# Designing a nanobody against an HNH endonuclease

The target is an HNH endonuclease from Streptomycetaceae, or possibly one domain of it.

Target sequence: MKRPGNVLTAVLAAHGGRCACHGACGKTHTGDDERCNATHSAKNKPLLAAPQTPHASEVQNAAAPLAELRPWCWACWRDALAAERARVSEQRSQELADMQIDLFDIGTDTAA

Starting nanobody, numbered sequentially along the chain: EVQLVESGGGLVQAGGSLRLSCVASGITLRLNIVAWYRQPPGNERDWVATITPHSTDYADSVKGRFTVSRDNAKNTLYLQMNSLEPEDTATYYCWDVDLDIWGQGTLVTVSS

The two are predicted to dock like this:
Amino acid sequence: MKRPGNVLTAVLAAHGGRCACHGACGKTHTGDDERCNATHSAKNKPLLAAPQTPHASEVQNAAAPLAELRPWCWACWRDALAAERARVSEQRSQELADMQIDLFDIGTDTAA
Amino acid sequence: EVQLVESGGGLVQAGGSLRLSCVASGITLRLNIVAWYRQPPGNERDWVATITPHSTDYADSVKGRFTVSRDNAKNTLYLQMNSLEPEDTATYYCWDVDLDIWGQGTLVTVSS
Repeated sequence: MKRPGNVLTAVLAAHGGRCACHGACGKTHTGDDERCNATHSAKNKPLLAAPQTPHASEVQNAAAPLAELRPWCWACWRDALAAERARVSEQRSQELADMQIDLFDIGTDTAA
Repeated sequence: EVQLVESGGGLVQAGGSLRLSCVASGITLRLNIVAWYRQPPGNERDWVATITPHSTDYADSVKGRFTVSRDNAKNTLYLQMNSLEPEDTATYYCWDVDLDIWGQGTLVTVSS
């Protein structure tokens, strides 16, 4: 089975020619539905077909099915992706810190 | 150090072909959104093509003449340019959209 001839065209037809970001990028959007107003411009500002919810994992983003893809302006996509990666990185750092505390505590309660 | 380095530009006769390369170091291009842009002399940068894990998309002015491909083993993005016209004269840049990193550019001059 062949891939669609132009995935971006299919995404724009299904979802409109307007960026789908509702603030995942960290910006406050003033458009209708509190949504980014950026529109597709084939001359110099094309939208991107990318997952509605950015994943920190590039493999997960690449594996997203067509139905999950939405139009994004590149600035919102870049910032939303960076924000999600930062969130996951902070979560991992906290988990590692918690593990070090647990290991430190292991040897203090051996009397019985 | 993250770097994108374009090469393959030069002087070519109208109707001719060139293949540009964009070699990445310090990052993997395989799953990132990457684009080609060009800047004609005295003008703004214009979008040429985008490659994502999901699609490859082209500006109308180059569709059918230019082809983007990538070689993951060499961490390299290619732009094959056929049926070149004088209007294609520009400095060509590759851009990693996910990381907002630009190459230095390679000059293409198409003479009649």

Every structure and binding effect described here is computed, and none is measured.

## CDR2 and the loops beside it

Is the nanobody with Leu31Tyr + His54Val + Asp100Phe predicted to bind more strongly or more weakly than the parent sequence, meaning the best design so far? Much more weakly. In the parent, Leu31 of CDR1 rests against the target's Glu58 and Val59. His54 of CDR2 sits among target Val7, Ala62, Ala64 and Leu69 and hydrogen-bonds to the Asn61 backbone, while Asp100 of CDR3 forms a salt bridge with target Arg78. Valine and phenylalanine cannot supply those polar links, but the variant has no reliable pose, and no single swap can be blamed.

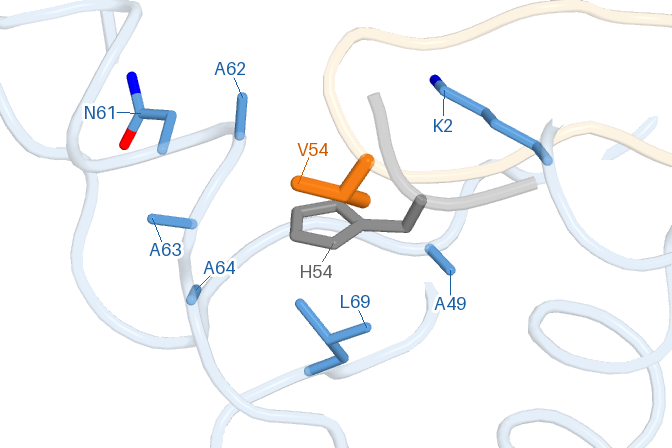
His54Val, with the old side chain in gray, the new one in orange and target residues, including Asn61, Ala62, Ala64 and Leu69, in blue. Each close-up shows one of several predicted models, with close polar atoms joined by dashes; the text counts only contacts that most of the models share.

In which direction does Pro53Ile push predicted binding? Sharply downward. The binder's Pro53 touches target Ala62, and with isoleucine there no convincing complex emerges. Both residues are nonpolar, but proline's ring also restrains the backbone, so the swap may cost CDR2 its shape.

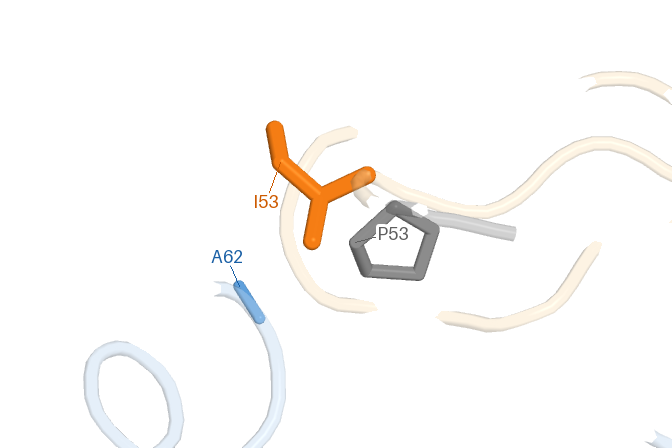
Pro53Ile beside the target's Ala62.

True or false: His54Leu + Ser55Ile + Asp57Asn makes the nanobody a weaker predicted binder. True, and by a wide margin. All three swaps fall in CDR2, where Ser55 touches target Val7, and Asp57 hydrogen-bonds to target Asn6 while leaning against Leu8. The loop gives up histidine's polar ring, a small side chain and a negative charge at once. Its placement becomes too uncertain to show which loss matters.

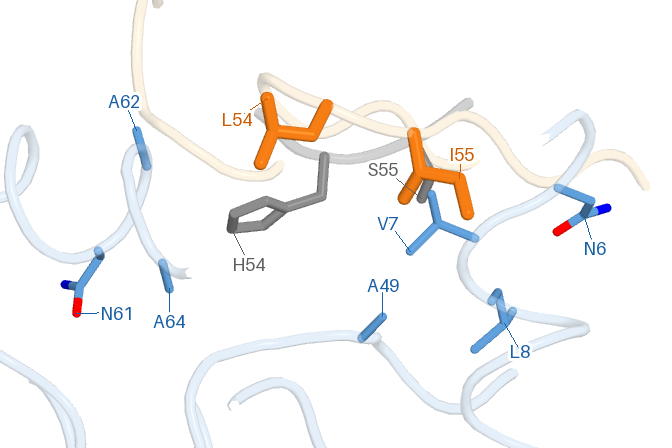
His54Leu and Ser55Ile laid onto the parent's pose, near target Asn6, Val7, Leu8, Asn61 and Ala62.

Is the Asp57Thr variant expected to be a stronger or weaker binder than the parent sequence? Weaker. Threonine keeps the contact with target Leu8 but drops the hydrogen bond to Asn6. The binder's framework also loses hydrogen bonds, from Tyr37 to the target's Asn44 backbone and between the backbones of Trp47 and target Lys43. Trp47 newly reaches target Trp74, and His54 bonds to target Arg3, but these gains apparently fall short. Aspartate's carboxylate may help seat the wider interface.

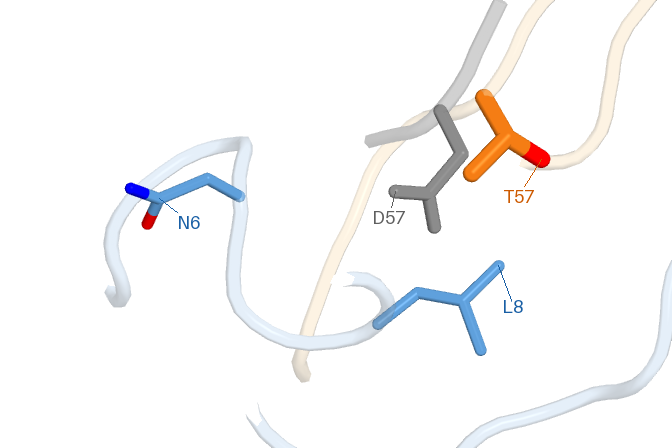
Asp57Thr next to the target's Asn6 and Leu8.

Which way does Ser55Ile alone move predicted binding? Steeply downward. The binder's Ser55 lies against target Val7, which might seem a natural partner for isoleucine, yet the variant finds no dependable pose. The spot may be too tight for a branched side chain, or the loop may need serine's hydroxyl. This swap could account for the earlier CDR2 result by itself, leaving the effects of His54Leu and Asp57Asn unknown.

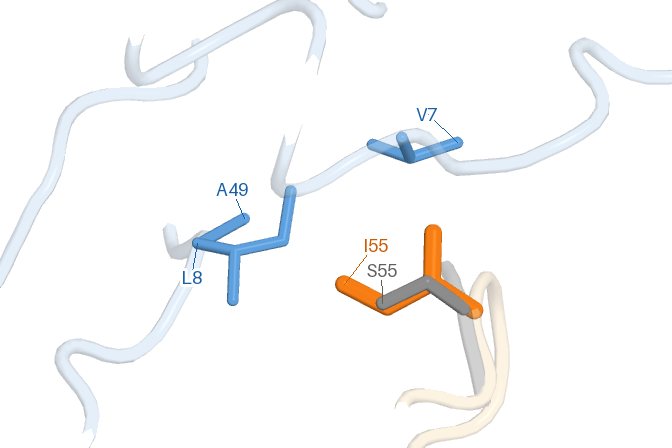
Ser55Ile laid onto the parent's pose, with target Val7, Leu8 and Ala49.

True or false: Leu31Asn + His54Arg + Asp98Asn weakens modelled binding. True, it becomes far weaker. In the parent, Asp98 of CDR3 hydrogen-bonds to target Trp77 and touches Leu81. The round removes that aspartate's charge, makes binder position 31 polar and puts a long cation into the mostly nonpolar surroundings of His54. Any of these could hurt, and there is no trustworthy pose to separate them.

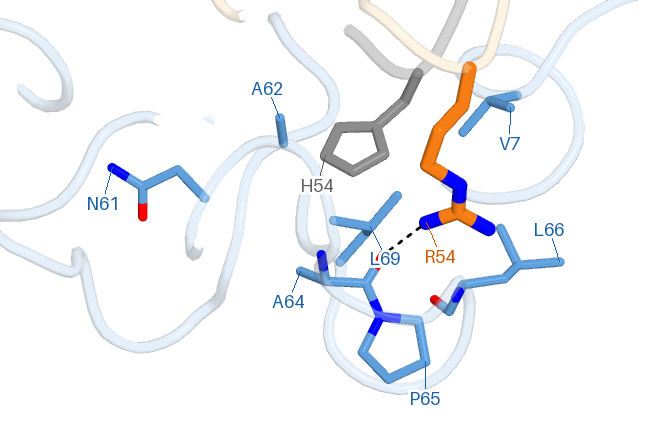
His54Arg among the target's Val7, Asn61, Ala62, Ala64 and Leu69.

## CDR1 and the acidic residues of CDR3

Does Asp100Tyr give a stronger or weaker predicted binder than the parent sequence? A much weaker one. The binder's Asp100 both lies against target Arg78 and pairs with its charge. Tyrosine can stack against arginine but cannot form a salt bridge, and the model no longer places the nanobody with confidence. This suggests that the parent's binding mode depends on the charge or compactness of aspartate.

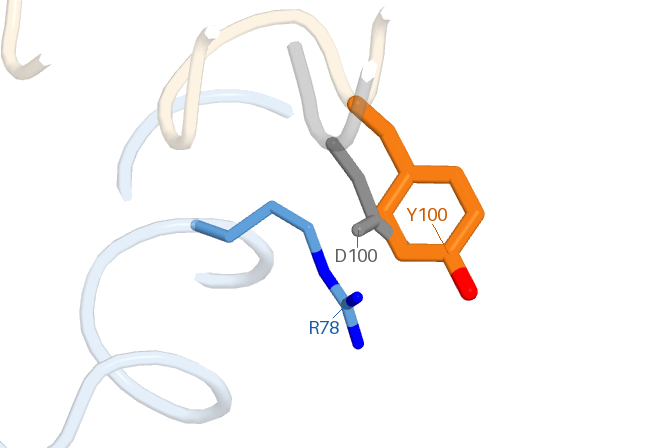
Asp100Tyr beside the target's Arg78.

In which direction does Leu31Glu push the binding prediction? Far downward. The binder's Leu31 offers a nonpolar surface to target Glu58 and Val59. Glutamate would bring a negative charge close to that of Glu58, so repulsion is a plausible cause, though no reliable pose is available to confirm it.

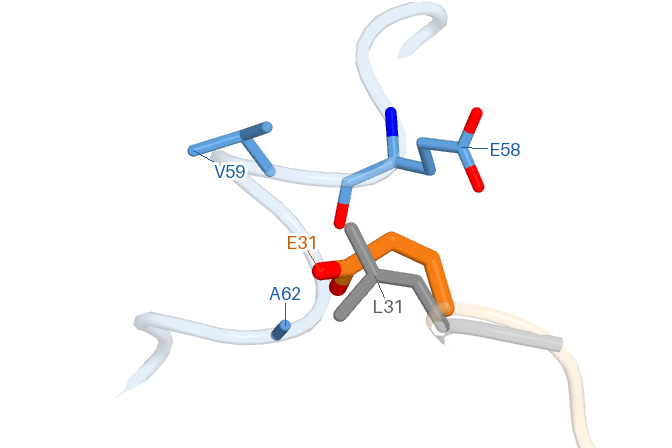
Leu31Glu laid onto the parent's pose, near target Glu58, Val59 and Ala62.

True or false: Ser55Val + Asp98Glu + Asp100Glu lowers predicted affinity. True, it falls a long way. The CDR3 swaps preserve charge but lengthen the side chains that meet target Trp77 and Arg78. Valine, like the earlier isoleucine, puts a branched group beside target Val7. With no credible pose and three simultaneous swaps, the round cannot show whether glutamate alone would be tolerated.

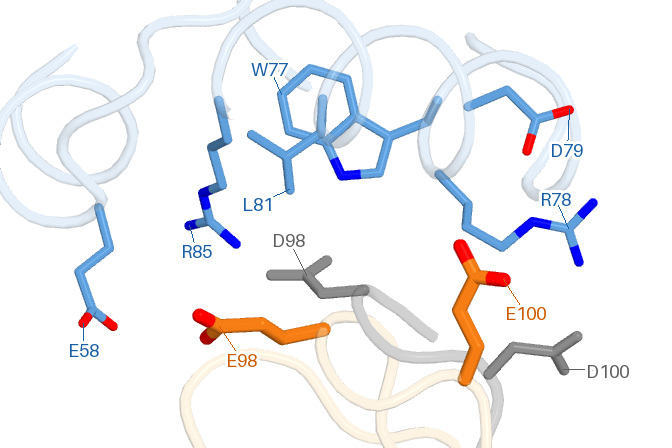
Asp98Glu and Asp100Glu laid onto the parent's pose, near target Trp77, Arg78 and Leu81.

Is the Leu31Glu + Pro53Arg + Asp100Ser variant computed to bind more or less strongly than the parent sequence? Far less strongly. The binder loses its proline beside target Ala62 and its salt bridge to Arg78, and its position becomes uncertain. Leu31Glu already has a large effect alone, so the round says little about the other swaps beyond their failure to rescue it.

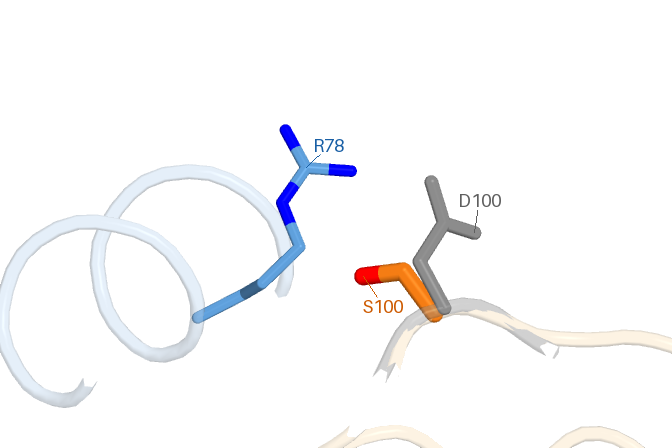
Asp100Ser laid onto the parent's pose, beside target Arg78.

Where does Ile33Leu + Pro53Phe + Asp98Gly take predicted binding? Well downward. The binder's Ile33 touches target Leu48 and Trp77, whereas leucine keeps only Leu48. Phe53 still meets target Ala62, but Gly98 gives up the Trp77 hydrogen bond and the Leu81 contact and merely grazes Arg78. The nanobody shifts, loosening its contacts from Leu31 to target Glu58, Trp47 to Asn44 and Asp100 to Arg78. These scattered losses probably add up, although the swaps cannot be judged separately.

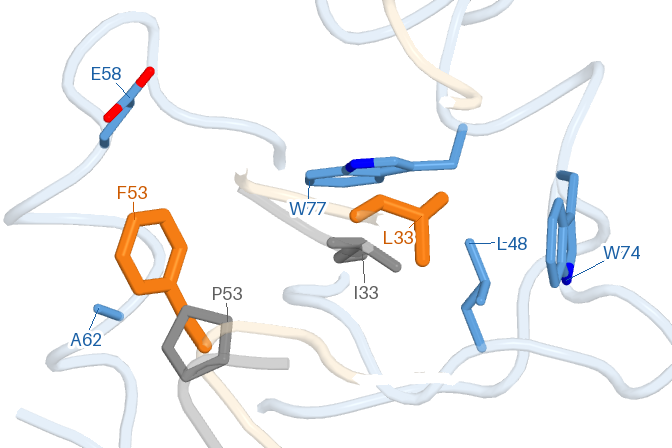
Pro53Phe and Ile33Leu, with target Leu48, Glu58, Ala62, Trp74 and Trp77.

## Around the target's Trp74 and Trp77

True or false: Leu31Ala + His54Met + Trp95Phe makes the nanobody a weaker predicted binder. False, it becomes a stronger one, and this variant is now the parent sequence. The binder's Ala31 keeps target Glu58 but lets go of Val59, and Phe95 takes over the contact with target Trp74. Met54 leaves the histidine's site to lie against target Ala50, Pro51, Asn61 and Trp77, while its backbone hydrogen-bonds to Arg3.

The pose shifts, taking binder Ile33 off target Leu48 and Trp77, and Pro53 off Ala62. Flexible, nonpolar methionine may suit its new pocket, and the smaller residues at 31 and 95 may allow the move, but the gain belongs to the three swaps together.

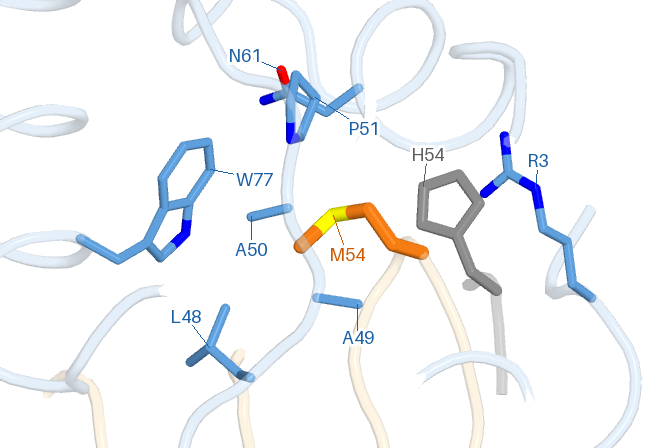
His54Met among the target's Arg3, Ala50, Pro51, Asn61 and Trp77.

Is the Val97Pro variant expected to be a stronger or weaker binder than the parent sequence? Stronger, so the swap is carried forward. Valine and proline at this CDR3 position both touch target Trp74, so the contacts alone do not explain the difference. Proline rings often sit well against aromatic faces, and the stiffer backbone may hold CDR3 in a useful shape.

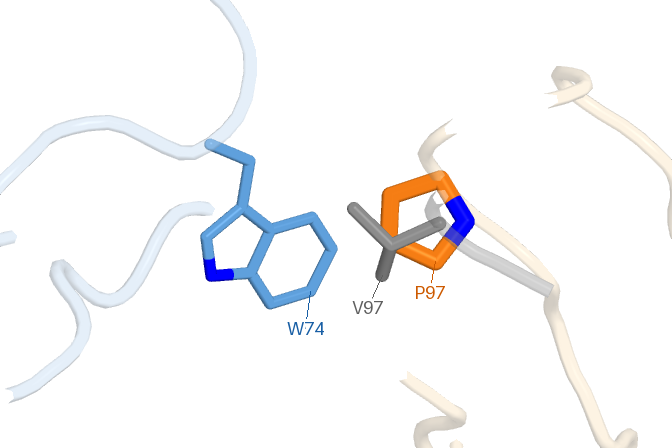
Val97Pro against the target's Trp74.

In which direction does Met54Tyr push modelled binding? Sharply downward, and methionine stays. The binder's Tyr54 retains target Ala50, Asn61 and Trp77, adds Glu58 and Ala62, and hydrogen-bonds to Glu58 and Trp77. However, it loses Pro51 and the backbone hydrogen bond to Arg3. The rigid ring may fit less well than methionine's pliable chain, and new hydrogen bonds do not guarantee a better design.

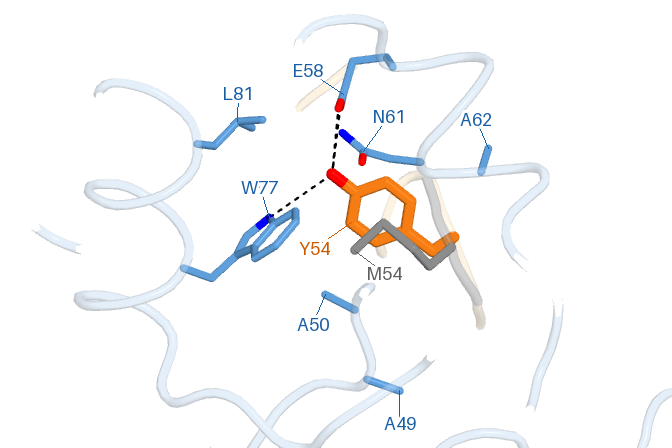
Met54Tyr with the target's Ala50, Glu58, Asn61, Ala62 and Trp77.

True or false: Arg30Gly + Ala35Gly + Pro97Ala weakens predicted binding. True, it becomes weaker. In the parent, binder Arg30 only brushes target Glu58 and Ala35 touches target Trp74, and neither glycine keeps a steady contact. Ala97 still reaches Trp74, and Ala31 picks up a contact with Glu58. Thinner packing around Trp74 and a looser backbone are plausible causes, though no swap is isolated.

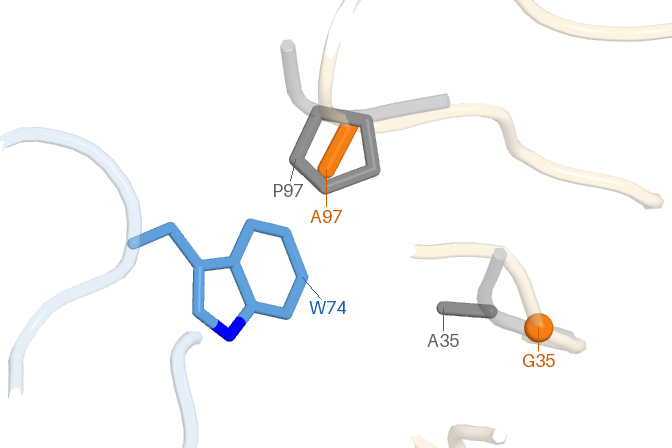
Pro97Ala and Ala35Gly around the target's Trp74.

## The target's N-terminal segment

Does Asp57Phe give a stronger or weaker predicted binder than the parent sequence? A far weaker one. In the current pose, binder Asp57 hydrogen-bonds to the backbone of target Val7 and Leu8 and also touches Leu8. Phenylalanine adds bulk and cannot make those bonds, and no convincing complex results. Together with Asp57Thr, this suggests that the site prefers a compact carboxylate.

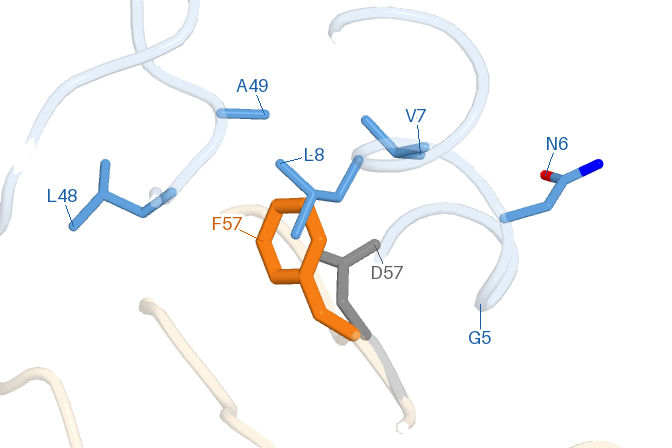
Asp57Phe laid onto the parent's pose, near target Asn6, Val7, Leu8 and Leu48.

## What the target wants from a binder

The best design carries Leu31Ala + His54Met + Trp95Phe + Val97Pro. It is predicted to bind far better than the starting nanobody, with moderate confidence in the modelled interface.

Final sequence: EVQLVESGGGLVQAGGSLRLSCVASGITLRANIVAWYRQPPGNERDWVATITPMSTDYADSVKGRFTVSRDNAKNTLYLQMNSLEPEDTATYYCFDPDLDIWGQGTLVTVSS

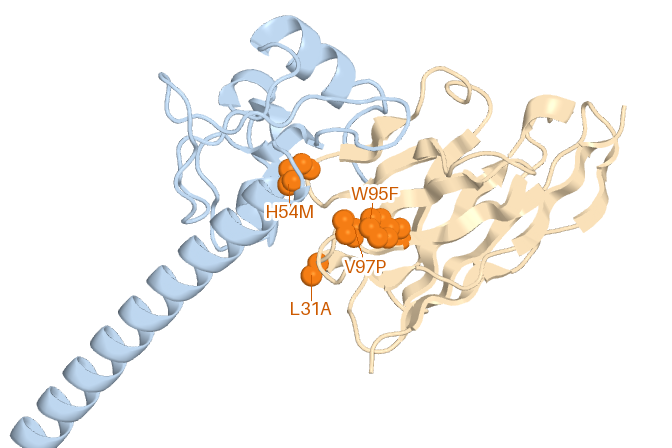
The whole final complex, with the target in pale blue, the binder in pale orange and the side chains that differ from the start as orange spheres.

The predictions favor nonpolar packing around target Trp74, supplied by the binder's Ala35, Tyr37, Phe95 and Pro97. Of these, only the proline has a benefit shown by a single swap. At binder position 54, they favor flexible methionine over tyrosine in the pocket lined by target Ala50, Pro51, Asn61 and Trp77. The rest of CDR2 does best with Pro53 by target Glu58, a small Ser55 by Val7, and Asp57 bonding to the backbone of Val7 and Leu8.

The framework also carries part of the modelled interface, though no round changes it directly. Binder Asp46 forms a salt bridge with target Lys43, Trp47 and Tyr37 hydrogen-bond to the backbone of Lys43 and Asn44, and Lys63 bonds to Thr9. In CDR3, Asp98 lies against target Arg78, while binder Arg70 sits near the like charge of target Lys2, a possible liability.

The predictions argue against tyrosine at binder position 54 and against threonine or phenylalanine at 57. They also disfavor glutamate at 31, isoleucine at 53 or 55, and tyrosine at 100, although these were tested only before the pose shifted, and Asp100 is no longer among the final design's main contacts.